# Reshaping a nanobody's interface with a DUF4188 protein

On the DUF4188 domain-containing protein of Candidatus Bathyarchaeota archaeon, this nanobody covers a surface where a helix lies beside beta strands and loops. Hydrophobic side chains from all three form a patch with charged and polar neighbors. All structures and binding outcomes described here come from computational prediction rather than measurement.

Target sequence: MKVVFDGYWIWLLSEEKPSYRITGKYLFFSEDMDRLIRIATNEIENHGFHRAKVNLHLLEGQTEHVLCLYYMDDSRKHELAERNRQEYGVKYRYWKSDEATLKGQYSKEFLNKLTEFERKHFTSRKNHHVRPKSRRIER

Starting nanobody: QVQLQESGGGLVQPGGSLRLSCAASGSISSIQSAGWYRQAPGKQRELVAAIFVVGIIVYADSVKGRFTISRDNAKNTVYLQMNSLKPEDTAVYYCTARLSKGPPRYWGQGTQVTVSS

Here is the predicted structure of the unmutated complex.
């Protein structure tokens, strides 16, 4: 697993790129950043996820850190909810489509920190349609 | 009652090395995560390095490849090995740590590092 810090986000990336296009993310929240890092690590190493991020610092008005666990669709929402209930015990939000991921809008500074293979994780195809579900939850 | 005690700061020439130490006292709990921050005069405090659970480590771009964070759980101590020091590394260095699940996060009082000819 590779770790990249961009000045705000701690990115956790699998060594192997996903065979699928990432279109959104599952959200976990905690005041305890170490719990979120443990969740991200376990999901990437043991449960077939490939990309996550956790914010290092809280912005003004925030009391919780956020884990963004990236995936191709919302098909794993119930699996994650059950694992959260049994193992993690943090606040969990099912699925949120990620507009920046869909548009491929990543900073040049961030992309320059990655290898060629890692950068391919963040490529967006204009005509690729892997977003099967409607959005219900903003956060 | 819990205190983080920093040591190893001082004056060093450019290209030199220092090793900072941060020892937790007043608690039997082990360090779960820790970090080093620095603040130069007239600047905002910035992350230098952090070590998290499961061995996840992050560095600021400005120190990557030159600085190494580590911890000794038996001594309840966190280290920052600083190599190839530059004048731009001059700052007060602060240790921070969490010693148990959840809050609180503890801070040291800081140690001065000065890199000058």

Numbering runs sequentially along each chain, without an antibody scheme. Of the nanobody's three binding loops, CDR2 and its flanks cover target Val3, Phe5 and Ile10 on the strands, Met33, Asp34, Ile37, Arg38 and Thr41 on the helix, and Leu56 in a loop. CDR1 reaches target Asp34, and CDR3 reaches target Glu31. Each mutant is compared with its parent, the best design so far.

## The CDR3 edge

Pro103Gly is predicted to bind about as well as the parent, which stays in place. The proline only grazes target Glu31, and glycine makes no lasting contact, so there seems little to lose. Binder Lys101 also comes near the similarly charged target Arg38.

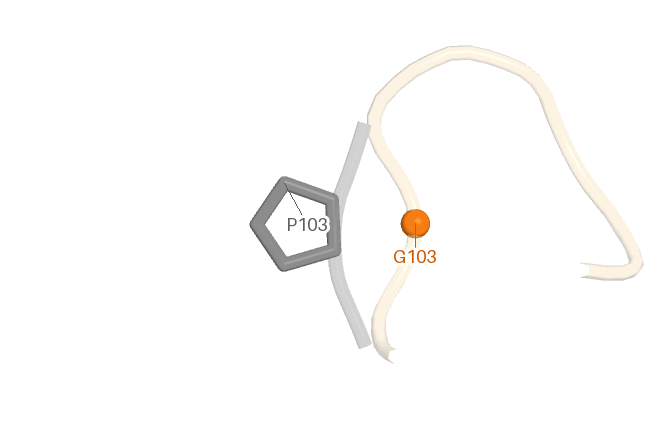
Pro103Gly, with the old binder laid onto the new pose, shows the old side chain in gray and the new in orange, with no target residue (blue in other close-ups) near enough to draw. Here and below, any dashes link polar atoms that lie close in one sampled model; the description keeps to bonds found in a majority of the models.

## CDR2 and the hydrophobic patch

Ile56Val is predicted to bind better and becomes the parent. Both side chains rest against target Val3 and Ile37, so the contacts do not explain the gain. Valine, one carbon smaller, may fit more easily.

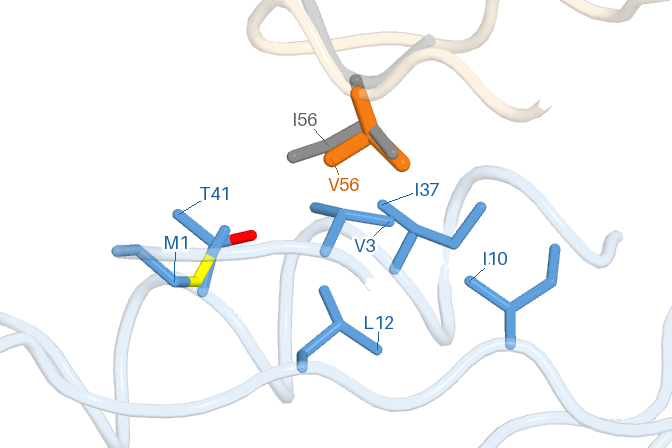
Ile56Val beside target Met1, Val3, Ile10, Leu12, Ile37 and Thr41.

With Phe52Tyr, predicted binding is far worse. Phenylalanine nestles among target Ile10, Met33, Ile37 and Leu56, whereas the mutant cannot be placed reliably on the target. The added hydroxyl may be too bulky or too polar for these surroundings.

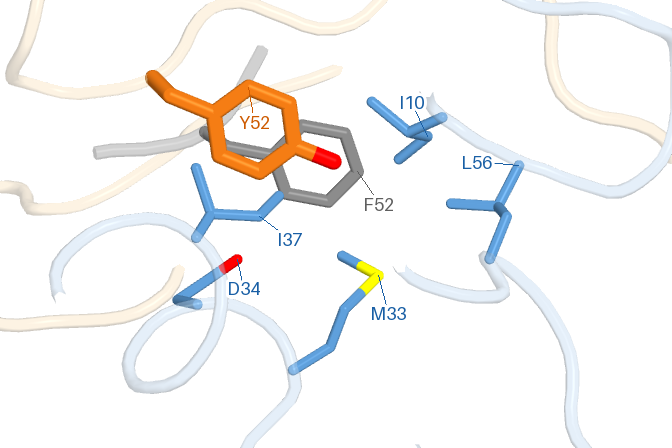
Phe52Tyr among target Ile10, Met33, Asp34, Ile37 and Leu56.

Val56Asp is predicted to bind far worse. Valine touches target Val3 and Ile37, but aspartate yields no dependable model of the complex. A likely reason is the cost of stripping water from a charge between nonpolar groups.

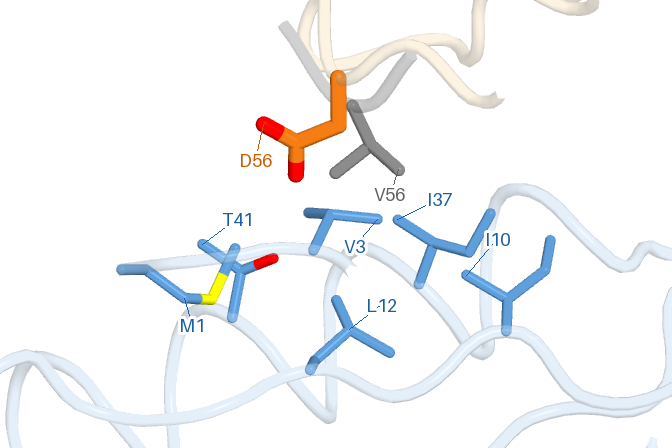
Val56Asp, laid onto the earlier design's pose, with target Val3, Ile10, Ile37 and Thr41.

The Phe52Met mutant is expected to bind far worse. Methionine keeps target Ile10 and Met33 but loses Ile37 and Leu56, and binder Asp61 stops packing against target Lys113. Hydrophobicity alone seems insufficient: a flexible chain may not fill the space as a flat ring does.

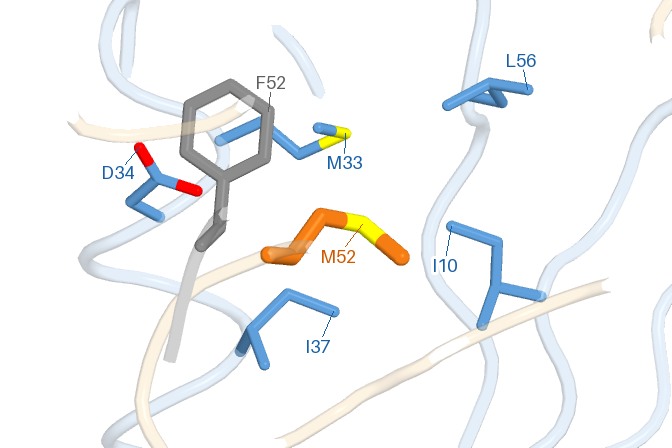
Phe52Met with target Ile10, Met33, Ile37 and Leu56.

Phe52Asp gives far worse predicted binding. No trustworthy arrangement of the complex emerges, so the new contacts are unknown. Aspartate removes the ring and brings a charge, both probably costly beside target Ile10 and Met33.

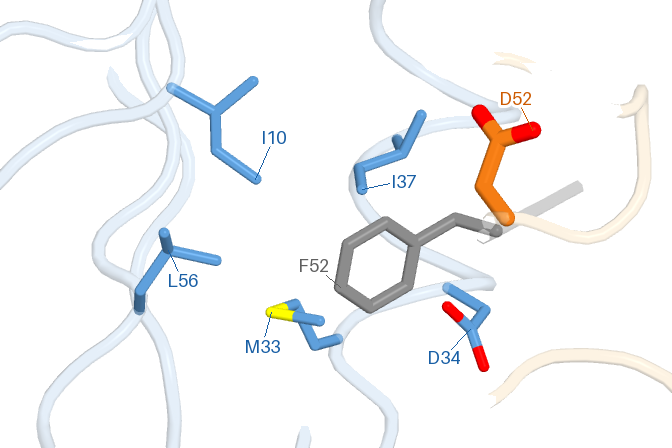
Phe52Asp beside target Ile10, Met33, Ile37 and Leu56.

For Phe52His, the prediction is far worse binding, again with the nanobody's placement uncertain. Histidine is aromatic, but smaller and more polar than phenylalanine. Together, these substitutions suggest that the site needs both phenylalanine's shape and its nonpolar character.

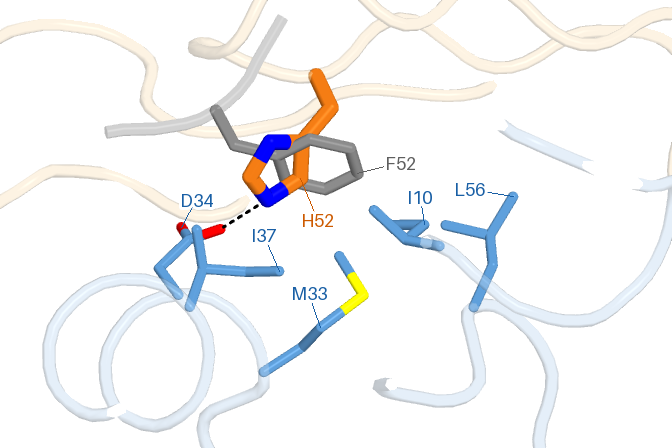
Phe52His among target Ile10, Met33, Ile37 and Leu56.

Val58Ile is predicted to bind better and joins Ile56Val in the parent. Isoleucine retains valine's contacts with target Phe5 and Ile10 and also reaches target Leu56. Its extra carbon plausibly fills spare room without changing the chemistry.

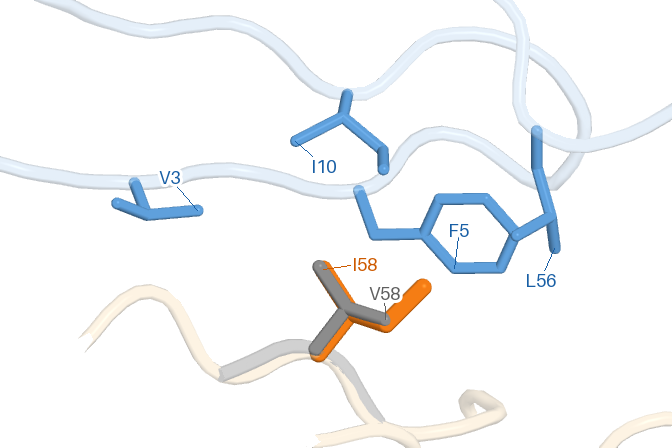
Val58Ile with target Val3, Phe5, Ile10 and Leu56.

## CDR1 and the acidic rim

Ser33Arg is predicted to bind worse. Serine's hydrogen bond to target Asp34 gives way to a salt bridge, with packing against target Met33 and Asp34. In the binder's framework, however, Tyr37 loses its hydrogen bond and packing with target His57, and Leu47 parts from target Leu56. Accommodating the long arginine may cost more than the charge pair returns.

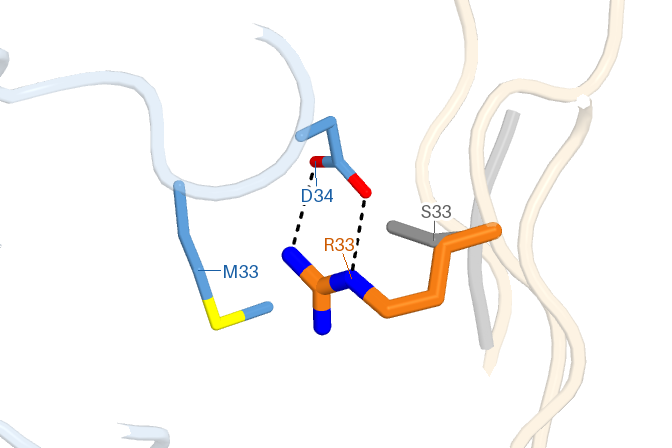
Ser33Arg beside target Met33 and Asp34.

Gln32Lys leaves predicted binding essentially unchanged and is not kept. Like glutamine, lysine lies against target Asp34, and it adds a salt bridge to target Asp32. Surface salt bridges often bring little because water competes for both charges, which may apply here.

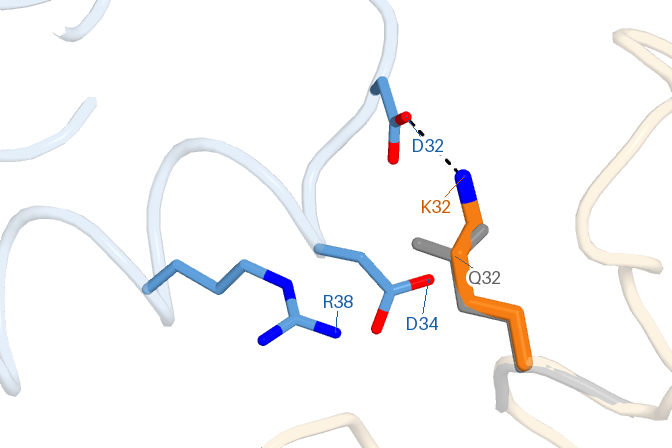
Gln32Lys with target Asp32, Asp34 and Arg38.

## The binding loops around the target helix

A mutant combining Val54Leu in CDR2 with Lys101Gly and Pro103Leu in CDR3 is predicted to bind better, and all three mutations pass into the parent. Binder Leu54 keeps valine's contact with target Thr41 and extends to target Arg38, whose long side chain offers nonpolar surface. Neither CDR3 position holds a stable contact before or after.

Elsewhere, binder Gln32 gains hydrogen bonds to target Asp32 and Asp34, binder Arg98 gains one to the backbone of target Glu31, and binder Asp61 loses its packing against target Lys113. Leucine's reach is a tempting explanation, but no mutation can be credited alone.

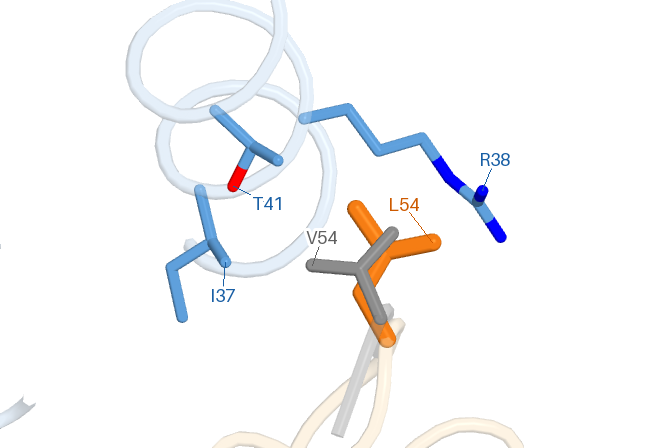
Val54Leu beside target Ile37, Arg38 and Thr41.

Together, Ser33Gly, Leu54Ser and Ile57Arg are predicted to bind far worse. Glycine forfeits the hydrogen bond to target Asp34. Binder Ser54 merely brushes target Ile37 and Arg38, replacing leucine's packing against Arg38 and Thr41, while either residue at CDR2 position 57 only skims target Val3.

The nanobody shifts, and its Gln32 loses hold of both target aspartates. New contacts, from binder Phe52 and Arg98 to target Asp34 and from the binder's Gly102 backbone to target His65, apparently fail to compensate.

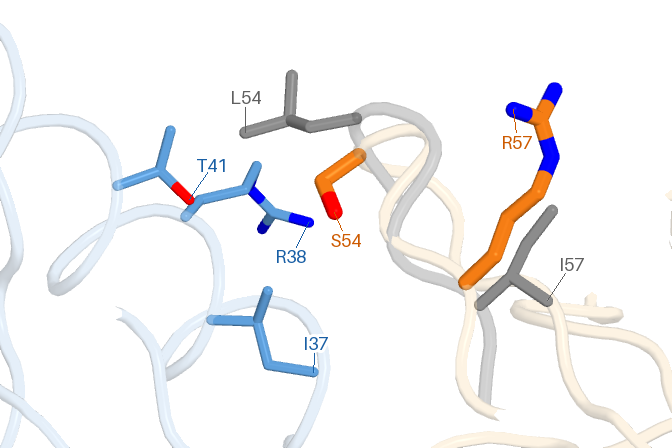
Leu54Ser and Ile57Arg with target Ile37, Arg38 and Thr41.

Combining Ser33Thr, Leu54Tyr and Val56His makes predicted binding far worse. Threonine touches target Asp34 without serine's hydrogen bond, and tyrosine preserves the packing against target Arg38 and Thr41. Histidine keeps target Val3 but trades Ile37 for a hydrogen bond to Thr41.

Binder Gln32 again loses both aspartates, although binder Phe52, Asp61 and Arg98 gain contacts with target Leu56, Lys113 and Asp34, respectively. Polarity at binder position 56 may hurt, as Val56Asp suggests, but this mutant does not isolate it.

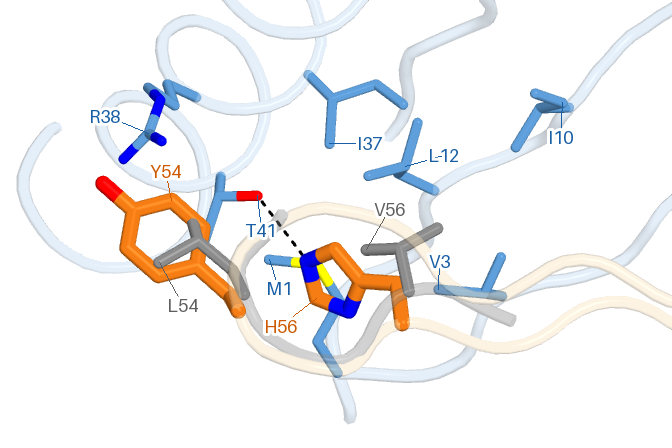
Val56His and Leu54Tyr near target Val3, Ile10, Ile37, Arg38 and Thr41.

With Ser33Gly, Leu54Ser and Arg98Asn, the nanobody is expected to bind far worse. Glycine gives up the bond to target Asp34, and binder Ser54 makes only glancing contact with the helix. Asparagine loses arginine's hydrogen bond to the target's Glu31 backbone and its packing against Asp32. Binder Phe52 gains contact with target Asp34, but binder Gln32 lets go of both aspartates. Shortening three side chains probably removes too much support.

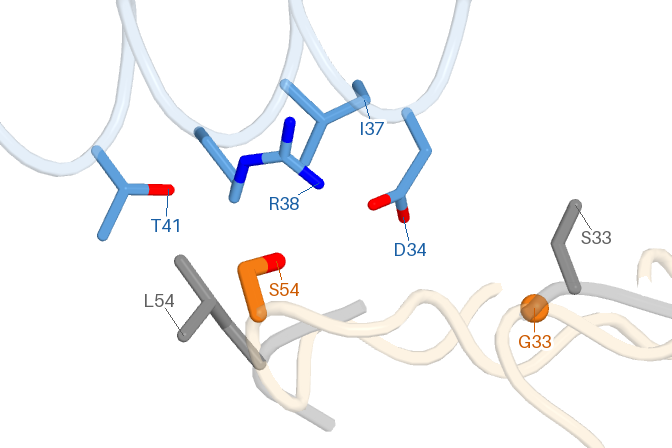
Leu54Ser and Ser33Gly with target Asp34, Ile37, Arg38 and Thr41.

Ser33Thr alone is predicted to bind worse. The hydrogen bond to target Asp34 survives, and binder Phe52 and Asp61 gain packing against target Leu56 and Lys113, respectively. Yet the hydrogen bonds from binder Gln32 to target Asp32 and from binder Arg98 to target Glu31 disappear. Even an added methyl group may unsettle this polar network.

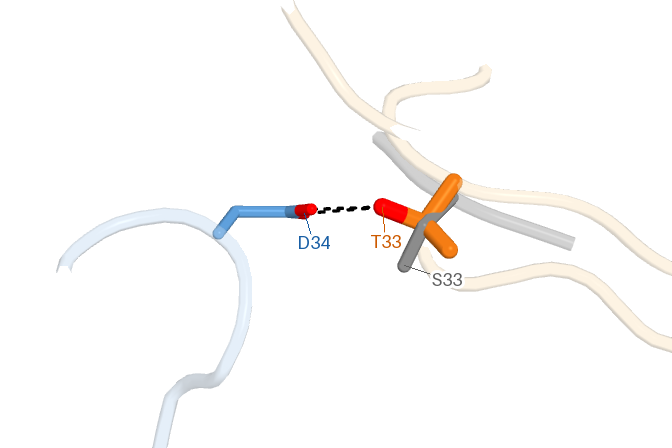
Ser33Thr beside target Asp34.

The mutant carrying Ser33Lys, Phe52Leu and Ile58Val is predicted to bind far worse. Lysine replaces serine's hydrogen bond with packing and a salt bridge to target Asp34, while binder Gln32 loses its aspartate contacts. Leucine scarcely reaches target Ile10, Met33 and Ile37, which phenylalanine covers. Valine keeps target Phe5 but loses Ile10 and Leu56. Each change echoes an earlier setback, though their shares cannot be separated.

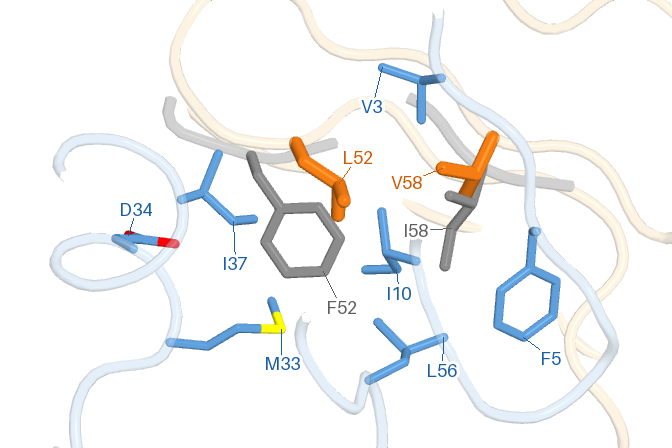
Phe52Leu and Ile58Val among target Phe5, Ile10, Met33, Ile37 and Leu56.

## The whole interface

The best design carries Val54Leu, Ile56Val, Val58Ile, Lys101Gly and Pro103Leu. It is predicted to bind far better than the starting nanobody, and its interface is modelled with confidence.

Final nanobody: QVQLQESGGGLVQPGGSLRLSCAASGSISSIQSAGWYRQAPGKQRELVAAIFVLGVIIYADSVKGRFTISRDNAKNTVYLQMNSLKPEDTAVYYCTARLSGGLPRYWGQGTQVTVSS

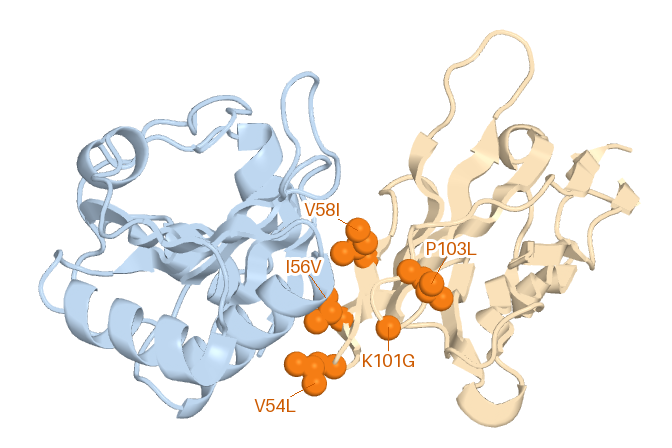
The final complex, with the target in pale blue, the binder in pale orange and side chains that differ from the start as orange spheres.

The predictions favor a closely fitted hydrophobic CDR2. On the binder, that means phenylalanine at 52 against target Ile10, Met33 and Ile37, valine at 56 against target Val3 and Ile37, and isoleucine at 58 against target Phe5, Ile10 and Leu56. Binder Val53 and Leu54 cover the helix, although Val53 is never varied and Leu54 is supported only in combination.

At the acidic rim, they favor a small hydrogen-bonding serine at binder position 33, with Gln32 and Arg98 completing the network around target Glu31, Asp32 and Asp34. Lysine is tolerated at binder position 32. The framework adds contacts from Tyr37 to target His57, Leu47 to target Phe5 and Leu56, and Asp61 to target Lys113.

The predictions argue against replacing binder Phe52, putting a charge at position 56 or enlarging Ser33. They also give little reason to pursue new salt bridges at the rim, especially at the expense of existing packing and hydrogen bonds.